Scientist: The target is a tyrosine-protein phosphatase: MIDIHCHLIPGVDDGPENEEMVLSMGREAMKEGITHIVATPHHRNRAWDNPKASVVKNVELINELFAIENINVIVLPGQEPRIFGEMALPESEEELVTVNETGSYILVEFPTQNVPRYAEQLFFDLQVKGITPIIVHPERNQEIFDHPEVLYNLVKNGALSQITAASLIGKNGKKVKKLTMQMVEHGLTHVLASDSHNTTKRPFYMREAYLELEKSFGGETVYLFQENAELIVDGKMVNREEPNRIREKKFLGIF

The starting design is a 65-residue minibinder: MSIEELEELKKIVKKLLKAVKNASFFDDDDDDDDDDDEKKRIIQRLRQIIFILSFEIARKKKKQQ

Predicted starting complex, target first:
């Protein structure tokens, strides 16, 4: 399986601190049946900046280290940029990393509490350039949690979304799991990834999450999500269903 | 640089990293965001040096097979 969202680069964000932890994560990934990891360090999130040149170099070093240590996992360059208004400008191309450098997909993280009002226009501008934004862990965004129609509008207009393995299996709470399941049911999410940071508090959970996805939605949904991860790393068109709105709470209790 | 020399240098940089992580550049007050950002940048640079040293050690050990 392919994991498109993993904090694997040591010492550059809230992921692993050192090479020993990276090797432990690589061995755990093999146990999970993961063959490819897109390394996605935080970028422009006030705490950390990890521009393209740094990411590409560190991914090369990790792949050589994995080869030396007989870890049969291929690491691909990526990034988890916090959304900013200038992302579609030509000068941002030097600092931003598309998934596997294909030029086709970029991960985009919203602030925890909201979805910036410029997001719709920015996503349009990215798509005009041939870059499809992938909204990471929308189930962890407070505005989307309170108003799922925000995600629907972005997805209807061409964005993809990536749910977190931990959310799907309930490690982020029952309410987050319920919303995650609703996103899958309504065609509002397209790919499953770990967002792993270590082997203890925030591990991969990918095998368990795919078992839960199969249990709840069947083998065809598992196949679609696995194929979408492959298509994303290859820079190819993703298979997607028509999105539908998640129904909000009844207003009847108020009037 | 020999494997032994690289490993000794790595130990020195790890000790420096511990000292920086435990240090207060200004008394025990670390509520200043600017000081926290500079400390984080120094820690990141030291961790990158340790990673590069670890890679070079691993590469040299492979060549000696």
């Amino acid at each position: 399986m392919i994991d498109i969202h993993c904090h694997l680069i040591p010492g550059v964000d809230d992921g692993p601190e050192n090479e020993e932890m990276v090797l432990s994560m690589g061995r755990e990934a093999m146990k999970e049946g993961i063959t490819h990891i897109v390394a996605t360090p935080h970028h422009r999130n006030r705490a950390w900046d990890n521009p393209k040149a740094s990411v590409v170099k560190n991914v090369e070093l990790i792949n050589e280290l994995f080869a030396i240590e007989n870890i049969n996992v291929i690491v691909l360059p990526g990034q988890e940029p916090r959304i900013f208004g200038e992302m579609a400008l030509p000068e941002s191309e030097e600092e931003l990393v598309t998934v596997n450098e294909t030029g086709s997909y970029i991960l985009v993280e919203f602030p925890t509490q909201n979805v910036p009002r410029y997001a719709e226009q920015l996503f349009f501008d990215l798509q005009v350039k041939g870059i499809t934004p992938i909204i990471v862990h929308p189930e962890r965004n407070q505005e989307i949690f309170d108003h799922p129609e925000v995600l629907y509008n972005l997805v209807k207009n061409g964005a993809l979304s990536q749910i977190t393995a931990a959310s799907l299996i309930g490690k982020n709470g029952k309410k987050v799991k319920k919303l995650t399941m609703q996103m899958v049911e309504h065609g509002l999410t397209h790919v499953l990834a770990s967002d792993s940071h270590n082997t203890t508090k925030r591990p991969f959970y990918m095998r368990e999450a795919y078992l839960e996805l199969e249990k709840s939605f069947g083998g065809e949904t598992v196949y679609l999500f696995q194929e979408n991860a492959e298509l994303i790393v290859d820079g190819k068109m993703v298979n997607r269903e028509e999105p539908n709105r998640i129904r909000e709470k009844k207003f009847l209790g108020i009037f | 640089m020999s494997i032994e020399e690289l490993e000794e240098l790595k130990k020195i940089v790890k000790k420096l990293l511990k000292a920086v992580k435990n240090a207060s550049f200004f008394d025990d007050d670390d509520d200043d965001d600017d000081d926290d950002d500079e400390k984080k940048r120094i820690i990141q640079r030291l961790r990158q040096i340790i990673f590069i040293l670890s890679f070079e050690i691993a590469r040299k050990k492979k060549k000696q097979q």

How does it sit on the target?

Colleague: All structures and binding effects here are computed, not measured. The binder mainly uses its second helix. Its Q44, R47 and Q48 lie against target loop residues P10, G11, V12 and E17, with Q48 also hydrogen-bonding to target N58. Further along, binder F51, S54, F55 and A58 meet a mostly helical surface that includes E19, L61, I62, E64 and I68. From the first helix, K10 and K21 form salt bridges with target E19 and E17, respectively.

Scientist: What happens with the binder replacements S54Y and F55R together?

Colleague: S54 touches and hydrogen-bonds to target E19, while F55 rests on target L61 and E64. The mutant ranks lower than the starting design. It has no reliably modelled position, so crowding by tyrosine and loss of phenylalanine's packing are only possible explanations.

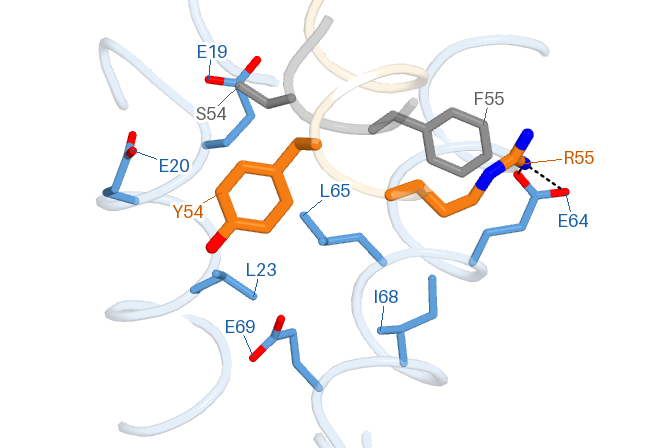
S54Y and F55R are shown near target E19, E64, L65 and I68, with old side chains gray, new ones orange and target residues blue. Only one of the repeated predictions is pictured each time, with dashes for its possible hydrogen bonds; the description keeps to bonds found in a majority of the models.

Scientist: What about F51W?

Colleague: F51 lies in the second helix against target P10, E19, L61 and I62. Predicted affinity increases, making this the best design so far. Tryptophan keeps those contacts, reaches target L65 and hydrogen-bonds to target N58. Elsewhere, binder R59 gains a salt bridge with target E64. The larger ring probably covers this mostly nonpolar patch more fully, and its NH offers a hydrogen-bond donor that phenylalanine lacks.

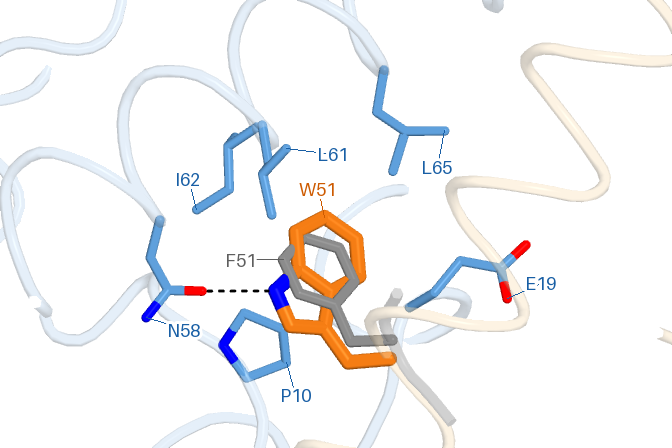
F51W is shown with target P10, E19, N58, L61, I62 and L65.

Scientist: With W51 carried forward, what does Q44I do?

Colleague: In this design, Q44 touches target V12 and hydrogen-bonds to its backbone. Predicted affinity is lower with isoleucine. The new contacts are uncertain, but a branched, nonpolar side chain may fit poorly beside the loop's backbone.

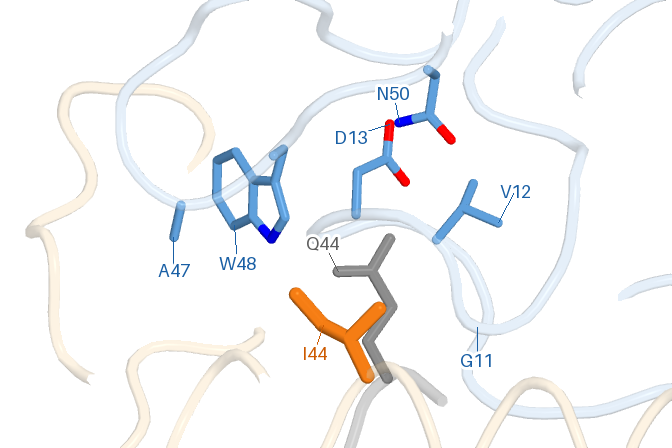
Q44I is shown near target G11, V12, A47 and W48.

Scientist: And D37E?

Colleague: D37, earlier in the second helix, only grazes target A47. The mutant ranks about level with the best design so far, so aspartate stays. Glutamate reaches target R46 and forms a salt bridge. That new contact brings no evident benefit, perhaps because it costs the side chains water and freedom of movement.

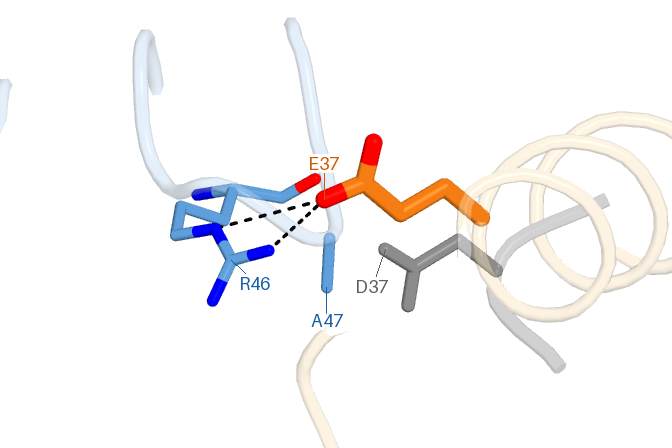
D37E is shown beside target R46 and A47.

Scientist: How does W51M fare?

Colleague: W51 covers target P10, E19, L61, I62 and L65 and hydrogen-bonds to N58. Predicted affinity decreases sharply. The mutant cannot be placed with confidence, but flexible methionine has neither the broad ring nor its NH, so it plausibly gives up both packing and the hydrogen bond.

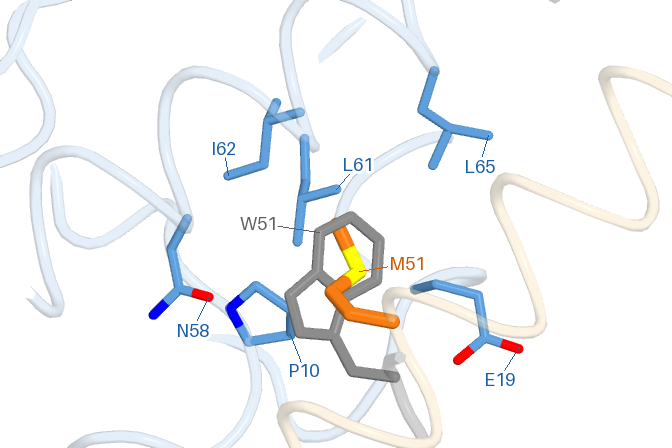
W51M is shown among target P10, E19, N58, L61, I62 and L65.

Scientist: What if K21A is paired with K62R?

Colleague: K21, in the first helix, now just brushes target E17, and K62, in the second, leans on target I68. This pair ranks far lower. No dependable structure emerges, and those modest original contacts do not explain the drop or say which replacement causes it.

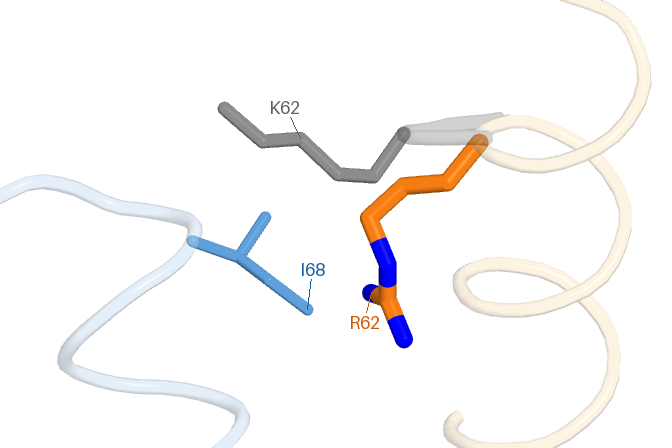
K62R is shown next to target I68.

Scientist: What comes of Q48V with R59E?

Colleague: Q48 rests against target V12, and R59 pairs with target E64. Predicted affinity is much lower, and the bound arrangement is uncertain. Glutamate could repel E64, while valine is shorter than glutamine and less suited to a helix. Either or both could contribute.

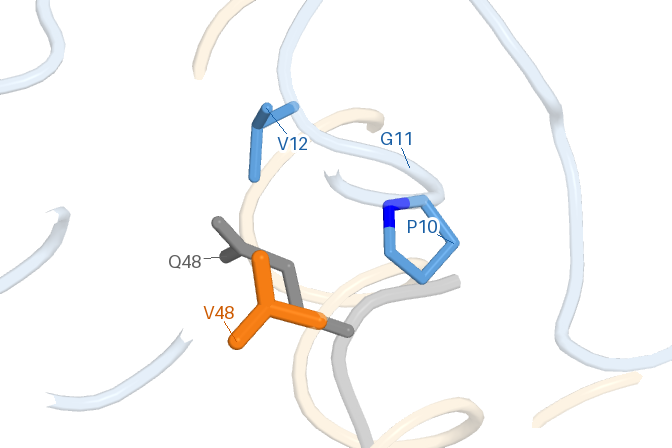
Q48V is shown beside target P10, G11 and V12.

Scientist: And R41E together with Q44E?

Colleague: R41 has only a glancing contact with target R46, while Q44 meets target V12 and bonds to its backbone. The mutant ranks far below the best design so far, with no trustworthy placement. Extra negative charge may be unwelcome near a target loop containing D13, though the two replacements cannot be judged separately.

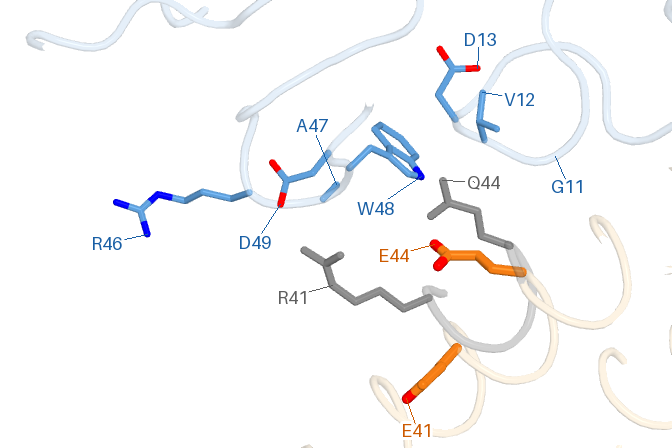
R41E and Q44E are shown near target V12, D13, R46 and D49.

Scientist: What do R47F and K62Q do?

Colleague: R47 lies against target G11 and E17, forming a salt bridge with the latter, and K62 touches target I68. Predicted affinity decreases greatly. The new contacts are unresolved. A rigid, nonpolar ring may suit this loop poorly, but K62Q could also be responsible.

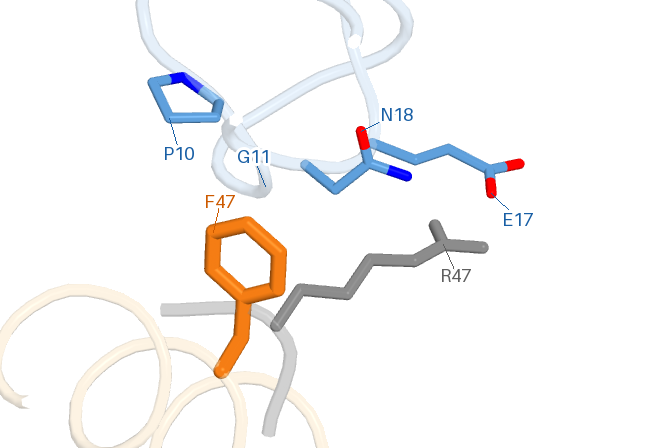
R47F is shown with target P10, G11, E17 and N18.

Scientist: How about R59N alone?

Colleague: R59 makes the salt bridge to target E64. With asparagine, the design ranks lower. Its position on the target is unclear, but a short, neutral side chain cannot make that bridge, which suggests that positive charge is useful here.

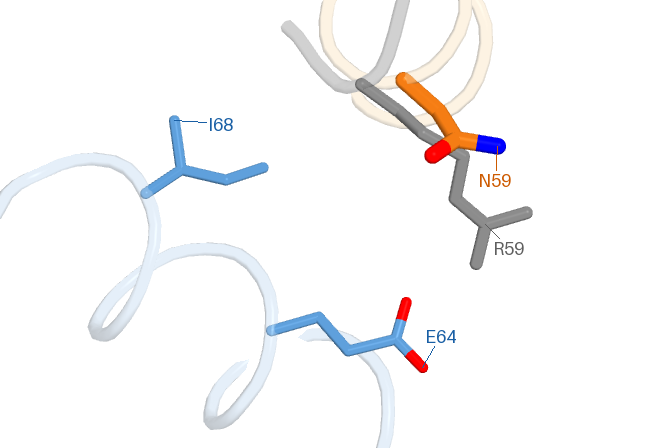
R59N is shown near target E64 and I68.

Scientist: What does Q44N do?

Colleague: Q44 still touches target V12 and hydrogen-bonds to its backbone. Predicted affinity is much higher, and this mutant becomes the best design so far. N44 sits against target G11 instead. Binder Q48 now also touches G11 and hydrogen-bonds to its backbone, while binder D37 settles against target A47. Shortening the amide side chain by one carbon may let the helix fit the loops better, outweighing the lost bond to V12.

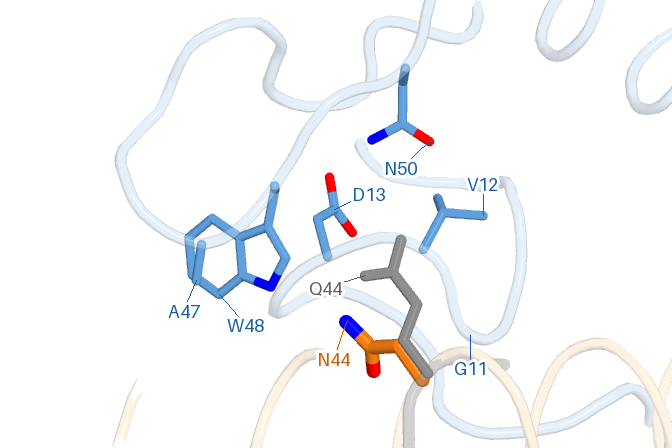
Q44N is shown near target G11, V12, A47 and W48.

Scientist: Building on W51 and N44, what about S54A with R59K?

Colleague: S54 touches and hydrogen-bonds to target E19, and R59 bridges to target E64. The pair ranks higher, so both replacements carry forward. A54 still touches E19 without the hydrogen bond, and K59 preserves the salt bridge. Alanine's preference for helices might help, but no new contact explains the gain, and neither replacement can take sole credit.

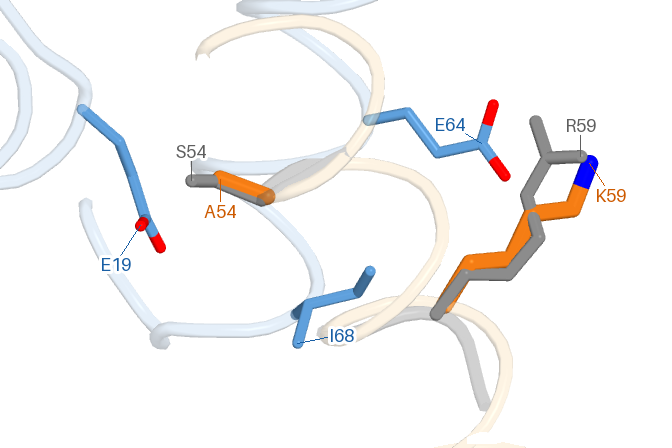
S54A and R59K are shown with target E19, E64 and I68.

Scientist: How does R47Q compare?

Colleague: R47 contacts target G11 and forms its salt bridge with E17. Predicted affinity is essentially unchanged, and arginine stays. Glutamine touches both residues but loses the bridge. Meanwhile, binder K21 pairs with target E17, and binder N44 gains contact with target V12 and a hydrogen bond to target W48. These additions may offset the loss.

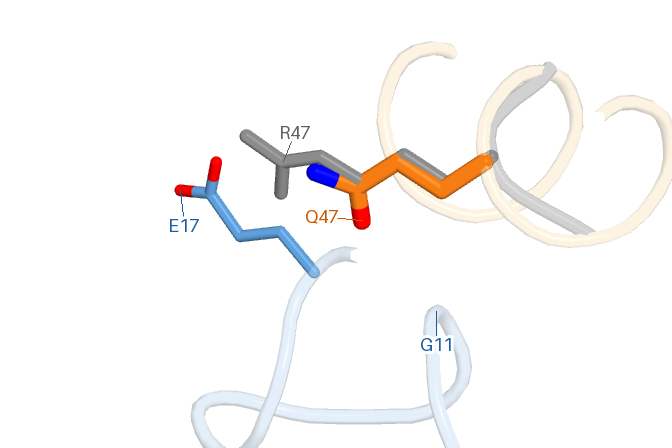
R47Q is shown beside target G11 and E17.

Scientist: And D33E?

Colleague: D33, in the second helix, scarcely reaches target R46. The mutant ranks about the same and is not kept. Glutamate makes no lasting contact with the target, which suggests that this position lies at the fringe of the interface.

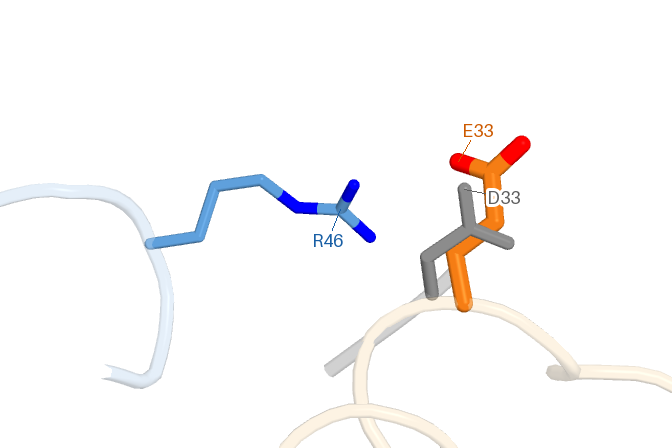
D33E is shown near target R46.

Scientist: What happens with D37V?

Colleague: In the best design so far, D37 forms a salt bridge with target R46 and rests on target A47. Predicted affinity hardly moves, so D37 remains. Valine keeps the A47 contact without the bridge. As with D37E, pairing with R46 seems to count for little.

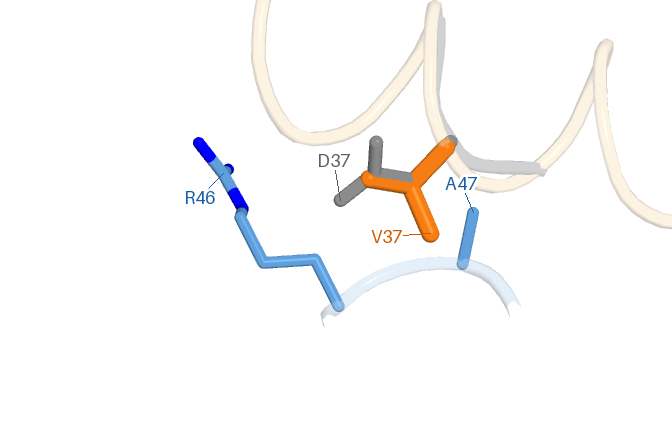
D37V is shown beside target R46 and A47.

Scientist: Which design is best overall?

Colleague: The one carrying Q44N, F51W, S54A and R59K. It ranks far higher than the start, and its interface is confidently predicted. Its sequence is: MSIEELEELKKIVKKLLKAVKNASFFDDDDDDDDDDDEKKRIINRLRQIIWILAFEIAKKKKKQQ

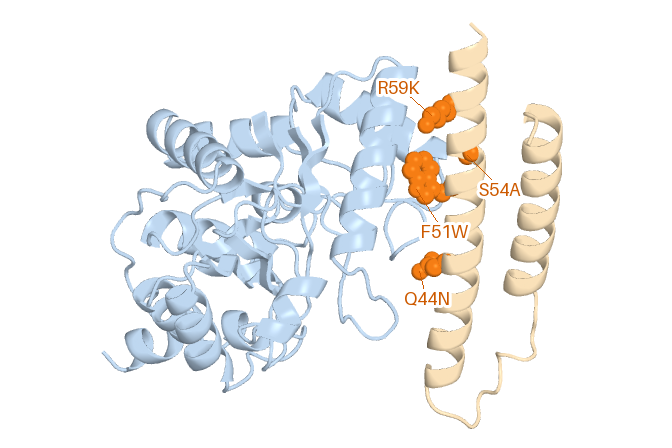
The whole final complex is shown with the target pale blue, the binder pale orange and the side chains that differ from the start as orange spheres.

Scientist: So what does this target want from a binder?

Colleague: The predictions favor a helix spanning the target's loops and the neighboring helical patch. The clearest preferences are tryptophan at binder position 51, covering target P10, L61, I62 and L65 while bonding to N58, and a short, neutral amide at 44, beside target G11. They also favor a positive side chain at 59, facing target E64, with alanine at 54 supported only in combination with K59.

Binder Q48 and R47 line the loop around target G11, K40 meets target A47, F55 covers target L61 and E64, and K62 touches target I68, though their individual worth is less clear. Glutamine serves about as well as arginine at 47, and the replacements at 33 and 37 make little difference.

The predictions argue against methionine at 51, isoleucine at 44 and asparagine at 59. They also disfavor, as pairs only, S54Y with F55R, K21A with K62R, Q48V with R59E, R41E with Q44E, and R47F with K62Q. Overall, they favor a close fit at 44 and 51 over simply adding salt bridges at the edge.